The target is a DUF2141 domain-containing protein from Pseudomonadota.

Target sequence: MRRAVAALALFPILGGGSPLATLEIDFTKLRSSRGLLQVCIAPAPAVFPDCRDGGGAIKRTIPASSAQLRVTALAPGDYAVAVIHDANGNGRLDTVMGIPREGFGFSRNPAIGFGPPRFTAAQFPLTGGSDRQEVRIRYLL

Starting minibinder: DEDEEEERLEREVEEAMERLIRSKSPDPELMREFRRKFRKLLRFLKKRGGFMSEFLYLVQGYYFLKYYRKHLAQ

Predicted starting complex, target first:
């Protein structure tokens, strides 16, 4: 029966067999420790890189001086990370931005073309236990 | 749907960029067309909650215009 198959698809949740994961992210190559890191941890392509509300999006804002982020209790699966270094900390985007100061980065540190990379270029698996990702911050100037 | 609309707006910006690159001389009409399509994409991304996408397109669009004025339109 289709309902029985759907119930079996939910079996891992009820059984609690897969351990939850912890993700540690090191943000490297920061030009300065000023301002904020605005981080998107996306569990699916539709969520990356913007972490719009819903879809399991995980958004964090941390001081750039921290340069590290630890997120616990993540379901196993594929994830991708995007980050902006907002050195002035205002979080606004307008036509007169201080472009040389904003940095950006993505997990797996892919080559960057026009616009954001695809999820598949940035994705990494979380399988349970602890995993550590280095995200190098890049600046266009 | 919104994914299809976003893809359409992205293609329109890319096409406008290509017309500017091919023109070899300053063309105010092509520049106005590019700016109009680019602003339309940015407004759509902002309304849709595309903060990261909006940021990256804004920075890269600014870089393109700076490069175009310096190296292609002279």
């Amino acid at each position: 029966m289709r309902r029985a198959v759907a119930a079996l698809a939910l079996f891992p949740i009820l059984g609690g067999g897969s351990p939850l994961a912890t993700l540690e992210i090191d943000f490297t190559k920061l030009r300065s420790s000023r301002g904020l890191l605005q981080v998107c941890i996306a569990p699916a392509p539709a969520v990356f890189p913007d972490c719009r509300d819903g879809g399991g999006a995980i958004k964090r804002t941390i001081p750039a001086s921290s340069a590290q982020l630890r997120v616990t209790a993540l379901a196993p699966g594929d994830y991708a990370v995007a980050v902006i270094h907002d050195a002035n900390g205002n979080g606004r985007l307008d036509t007169v931005m201080g472009i040389p100061r904003e940095g950006f980065g993505f997990s797996r540190n892919p080559a960057i073309g026009f616009g954001p990379p695809r999820f598949t270029a940035a994705q990494f698996p979380l399988t349970g236990g602890s995993d550590r990702q280095e995200v190098r911050i890049r600046y266009l100037l | 749907d919104e994914d299809e609309e976003e893809e359409r707006l992205e293609r329109e910006v890319e096409e406008a960029m290509e017309r500017l690159i091919r023109s070899k001389s300053p063309d105010p009409e092509l520049m106005r067309e590019f700016r109009r399509k680019f602003r339309k994409l940015l407004r759509f991304l902002k309304k849709r909650g595309g903060f990261m996408s909006e940021f990256l397109y804004l920075v890269q669009g600014y870089y393109f215009l700076k490069y175009y004025r310096k190296h292609l339109a002279q």

All structures and binding outcomes here are computed predictions, not measurements.

Problem: The starting design is our first reference. Binder M52 touches target D50 and I84, while binder L56 and Y57 meet target P116. Do M52R, L56I and Y57P improve predicted binding?

Solution: No, they make it far worse. No reliable pose emerges; proline may disrupt helix 3, but the edits are not separated.

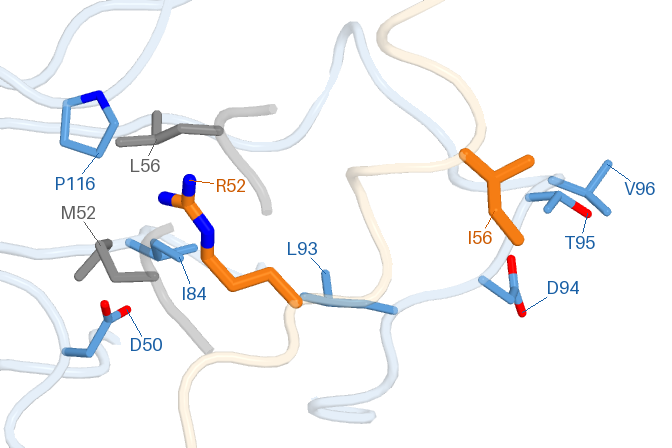
M52R and L56I overlaid on the reference pose near target D50, I84 and P116 (old side chains gray, new orange, target blue). In every panel, a dashed line is a polar contact in that particular model; some don't hold up in repeat predictions, and the text doesn't count them.

Problem: Binder L58, in helix 3, rests on target M97. True or false: L58K is predicted to outperform the reference.

Solution: True, and it becomes the reference. Binder K58 and F55 now meet target P100, suggesting that the helix settles more snugly.

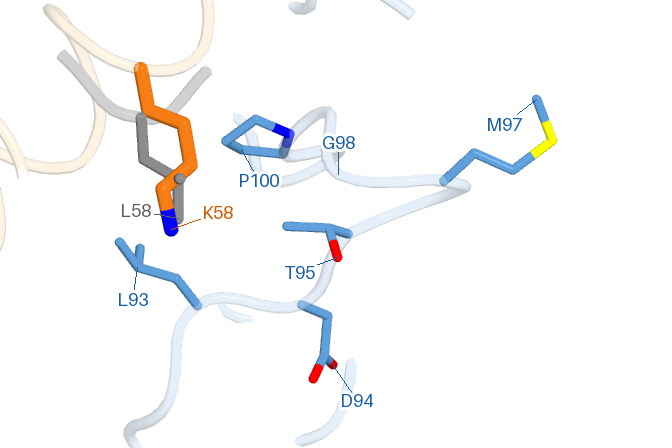
L58K with target M97 and P100.

Problem: Binder S53 begins helix 3, hydrogen-bonding to target D50 through backbone and side chain. After S53G, is modelled binding tighter or looser?

Solution: Looser, it seems. Only the backbone bond survives, and binder F51 loses its own to target D50. Having no side chain probably leaves this junction less secure.

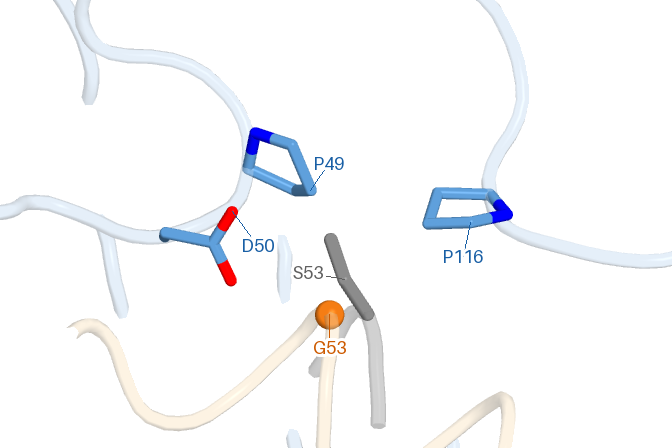
S53G with target P49, D50 and P116.

Problem: Binder loop residue G49 hydrogen-bonds to target R52. In helix 3, E54 has no steady partner and V59 touches target P100 and L140. Do G49V, E54M and V59F improve or worsen predicted binding?

Solution: They worsen it. Valine only grazes target R52, and phenylalanine trades target P100 for I99. Added bulk at either site could be responsible.

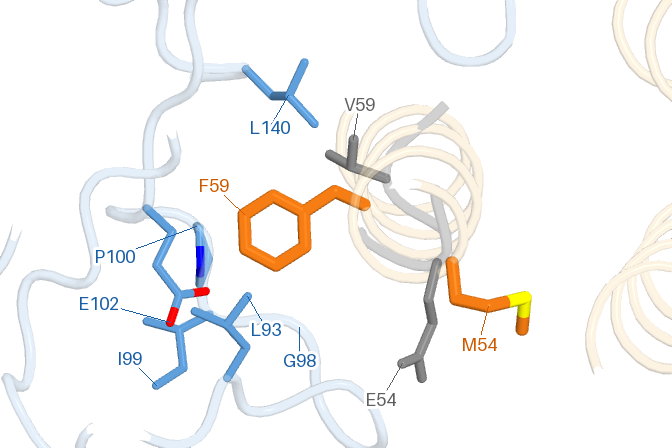
V59F and E54M with target L93, I99 and L140.

Problem: Binder V13, in helix 1, lies against target F114. Claim: V13E leaves predicted binding about equal. True or false?

Solution: False; it is worse. Glutamate finds no lasting contact, and binder Y57 also loses target F114. A carboxylate likely suits this aromatic surface poorly.

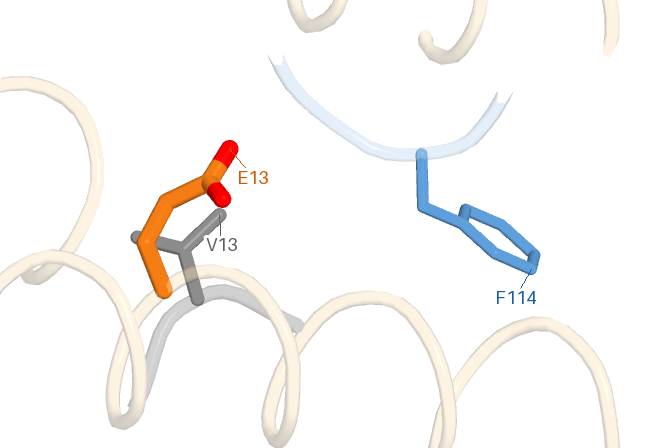
V13E with target F114.

Problem: Binder F55, in helix 3, touches target I84, L93, P100, E102 and F104. Does F55L weaken predicted binding?

Solution: Yes, it does. Leucine no longer reaches target I84 or E102, and the lost hydrophobic contact with I84 may matter most.

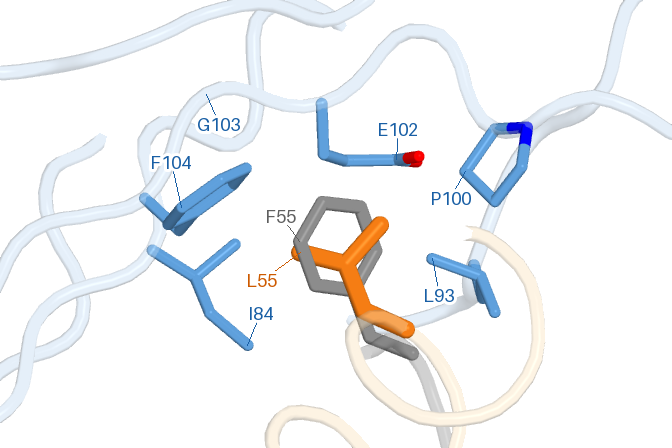
F55L with target I84, E102 and F104.

Problem: Binder R48 (helix 2) lies against target R52, binder F51 (loop) against target Q38 and I84, and binder Y63 (helix 3) hydrogen-bonds to the backbone of target L140 and L141. Do R48Q, F51M and Y63Q make the binder stick better?

Solution: No, predicted binding worsens. Binder Q48 hydrogen-bonds to target R52, but the packing at 51 and the hydrogen bonds at 63 disappear. These losses may outweigh relieving charge repulsion.

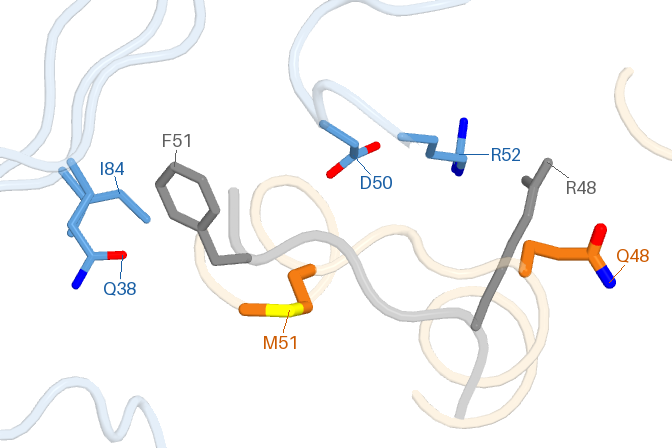
F51M and R48Q with target Q38, R52 and I84.

Problem: Binder Q60, in helix 3, hydrogen-bonds to the backbone of target G113 and G115. True or false: Q60E would outperform the reference.

Solution: False, it is predicted to underperform. Glutamate stays against the loop but loses both bonds, probably because it cannot donate hydrogen bonds as an amide can.

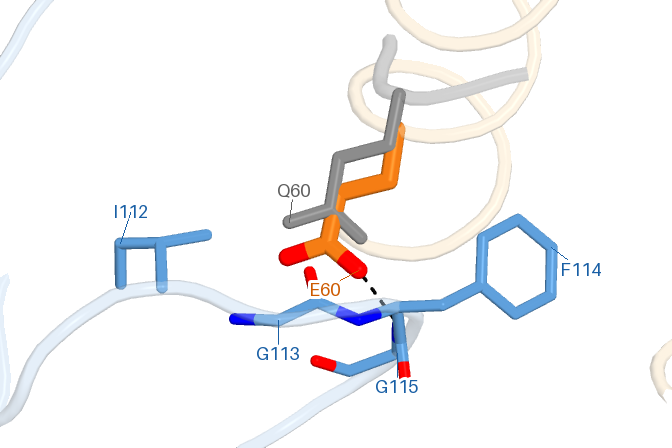
Q60E with target G113, F114 and G115.

Problem: Binder Y62, in helix 3, leans on target I99. After Y62R, is modelled binding stronger or weaker?

Solution: Stronger, it seems, and this becomes the reference. Arginine still touches target I99, while contacts elsewhere come and go without clearly explaining the gain.

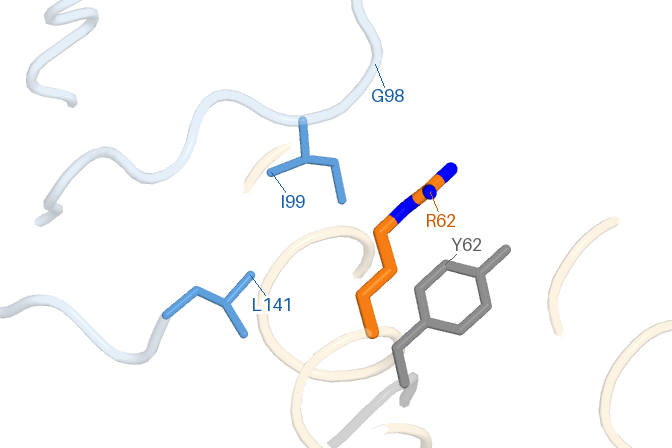
Y62R with target G98, I99 and L141.

Problem: Binder Y57, in helix 3, covers target F114, G115 and P116. Does Y57L improve or worsen predicted binding?

Solution: It worsens it greatly. Leucine loses target P116, suggesting that spanning this loop takes a broad ring.

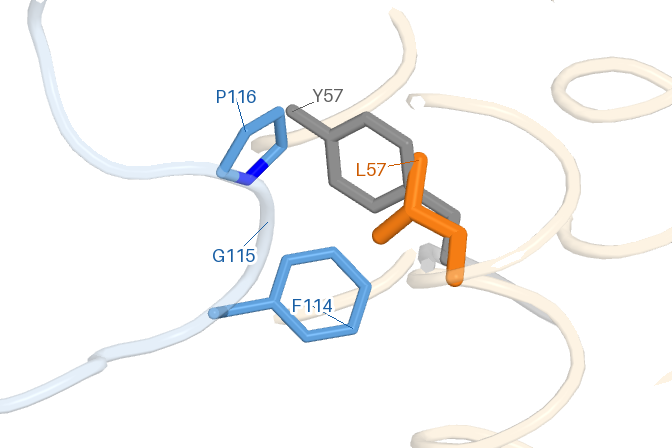
Y57L with target F114, G115 and P116.

Problem: Binder E10 and M17, in helix 1, touch target F114; binder S53 bonds to target D50. Claim: E10K, M17F and S53F together leave predicted binding about equal. True or false?

Solution: False; it is far worse. Binder F17 keeps target F114, the lysine loses it, and binder F53 merely brushes target D50. Losing the D50 bonds is a plausible cause, though not isolated.

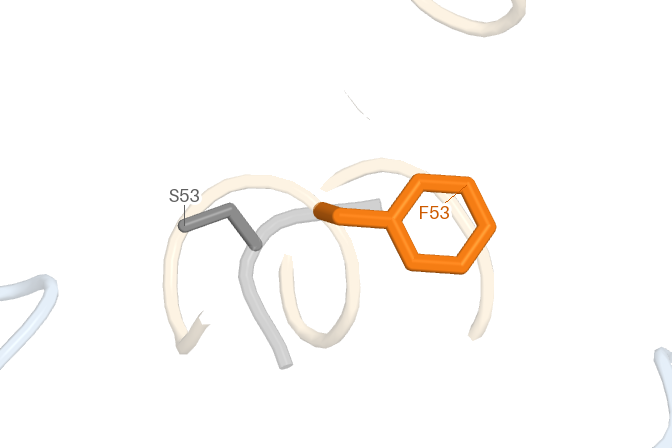
S53F, with the reference binder overlaid on the new pose.

Problem: Binder R35, in helix 2, has no steady partner. Its loop residue M52 touches a target patch including P49, V83 and I84, and its S53 bonds to target D50. Do R35L, M52I and S53K weaken predicted binding?

Solution: They strengthen it, in fact, and all three enter the reference. Isoleucine sits against target P49, A82 and I84, and lysine against target P49, D50 and P116. Both keep their backbone bonds to D50. Lysine's packing may compensate for serine's hydroxyl, but no single edit can be credited.

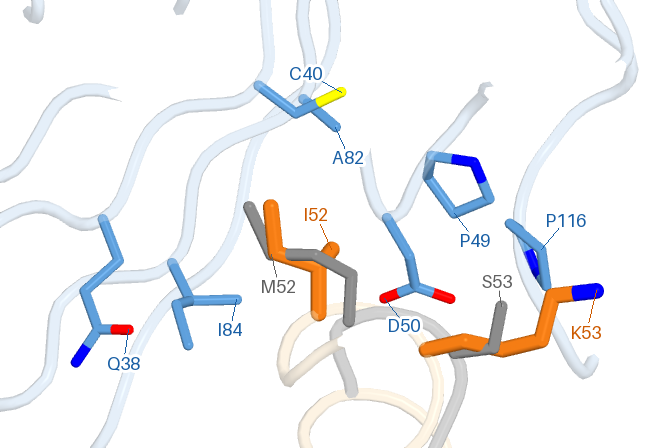
M52I and S53K with target P49, D50, I84 and P116.

Problem: Binder Y63 now rests on target L140 and L141. Does Y63L improve predicted binding?

Solution: No, it makes it worse. Leucine retains only target L140, probably lacking the reach to cover both.

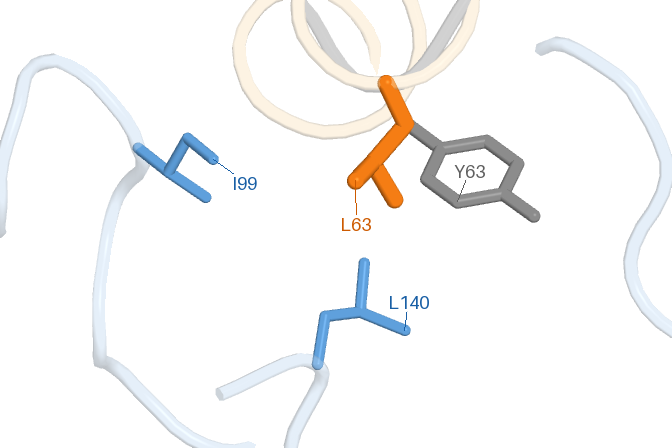
Y63L near target I99 and L140, with the reference binder overlaid on the new pose.

Problem: Binder I52 touches target P49, A82 and I84; in helix 3, Y63 meets target L140 and L141, and K66 has no steady partner. True or false: I52L, Y63F and K66R together would beat the reference.

Solution: False, predicted binding falls sharply. Leucine adds target F106, phenylalanine loses target L140, and arginine skims target L141. These modest shifts do not explain so large a drop.

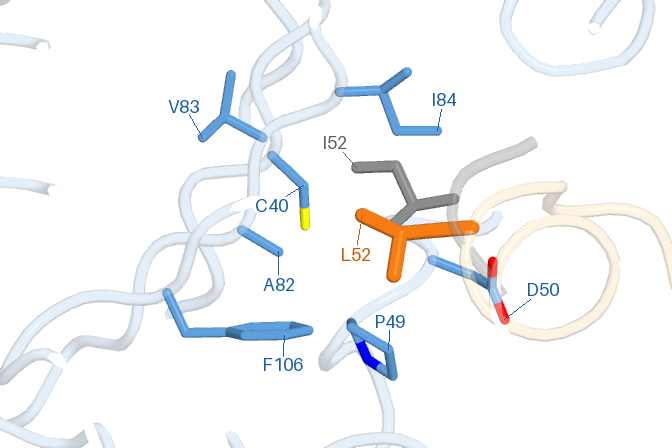
I52L with target P49, I84 and F106.

Problem: Binder F51, I52 and F55 all touch target I84. After F51Y, I52L and F55L, is modelled binding tighter or looser?

Solution: Much looser, it seems. Tyrosine gains a backbone bond to target D50, but of the three only binder L52 still meets target I84. Thinner packing there would fit the result for F55L alone.

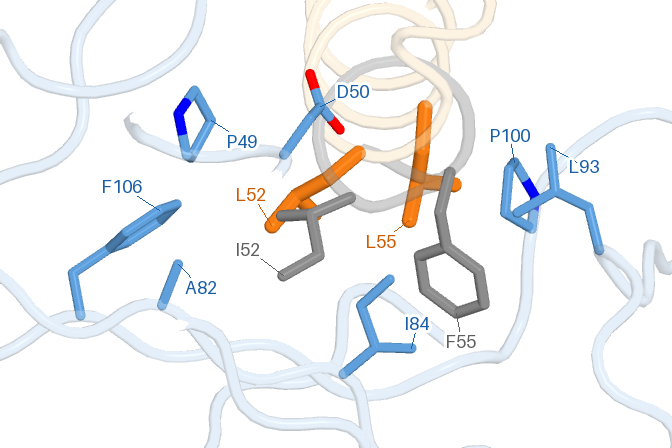
I52L and F55L with target P49, I84 and L93.

Problem: Binder E6, in helix 1, forms a salt bridge with target R52. Does E6A improve or worsen predicted binding?

Solution: Neither; it looks neutral, and the reference stands. Alanine makes no steady contact, but binder E2 and D3 pair with target R52, apparently compensating.

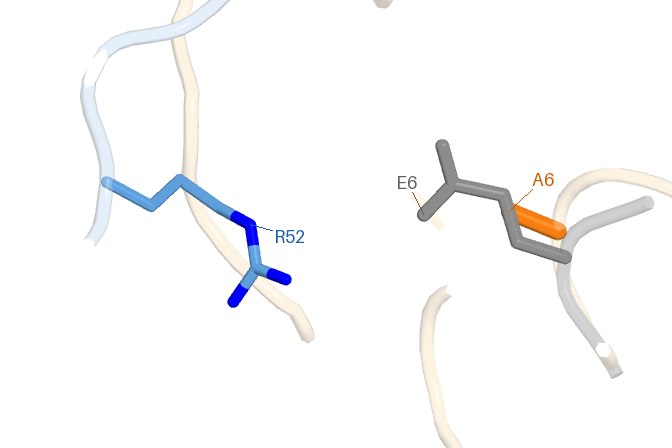
E6A with target R52.

Problem: Binder E14, in helix 1, has no steady partner; binder F55 touches target I84, L93, E102 and G103. Claim: E14K with F55P leaves predicted binding about equal. True or false?

Solution: False; it improves, and both edits are kept. Lysine reaches target F114, proline meets target I84 and F104, and binder F51 gains target V39, C40 and K59. Unlike leucine, proline preserves the I84 contact, and a helix's first turn often tolerates it. Either edit could supply the gain.

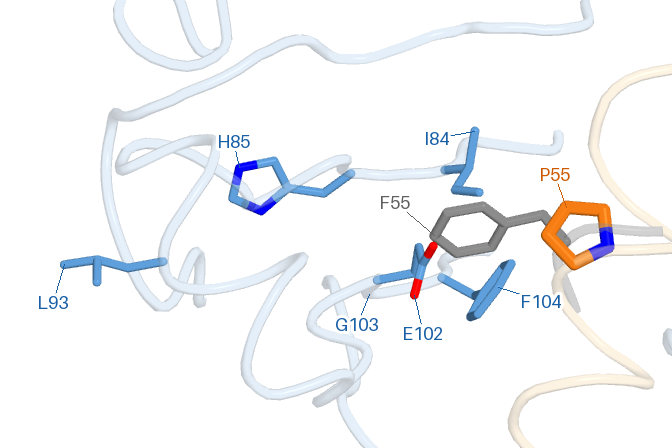
F55P with target I84, L93 and F104.

This last design is the best overall. It carries E14K, R35L, M52I, S53K, F55P, L58K and Y62R, and is predicted to bind far better than the start.

Final sequence: DEDEEEERLEREVKEAMERLIRSKSPDPELMREFLRKFRKLLRFLKKRGGFIKEPLYKVQGRYFLKYYRKHLAQ

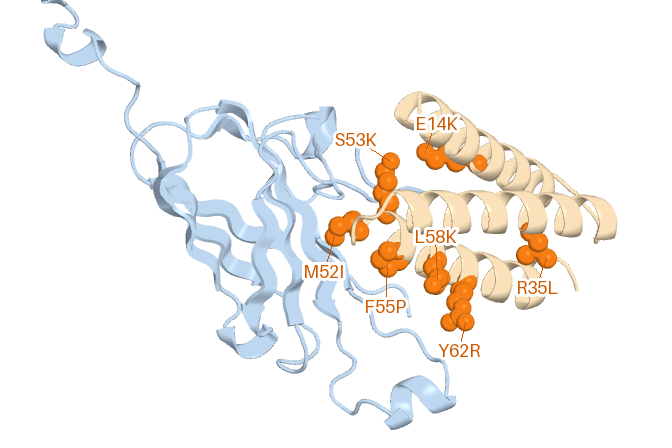
The final complex, with the target pale blue, the binder pale orange and changed side chains as orange spheres.

The predictions favor a binder whose residues 51 to 53 hold target D50 through backbone hydrogen bonds. Phenylalanine at 51, isoleucine at 52 and proline at 55 cover the target's strands, the latter two meeting target I84. Position 53 appears to want a side chain that also engages D50, as serine and lysine do.

Around target F114, they favor a nonpolar binder residue at 13, tyrosine at 57 and glutamine's amide at 60. Binder V59 and Y63 cover target L140 and L141, while lysine at 58 and arginine at 62 each improve predicted binding.

They argue against acidic side chains at binder positions 13 and 60, glycine at 53, and leucine in place of the rings at 55, 57 or 63.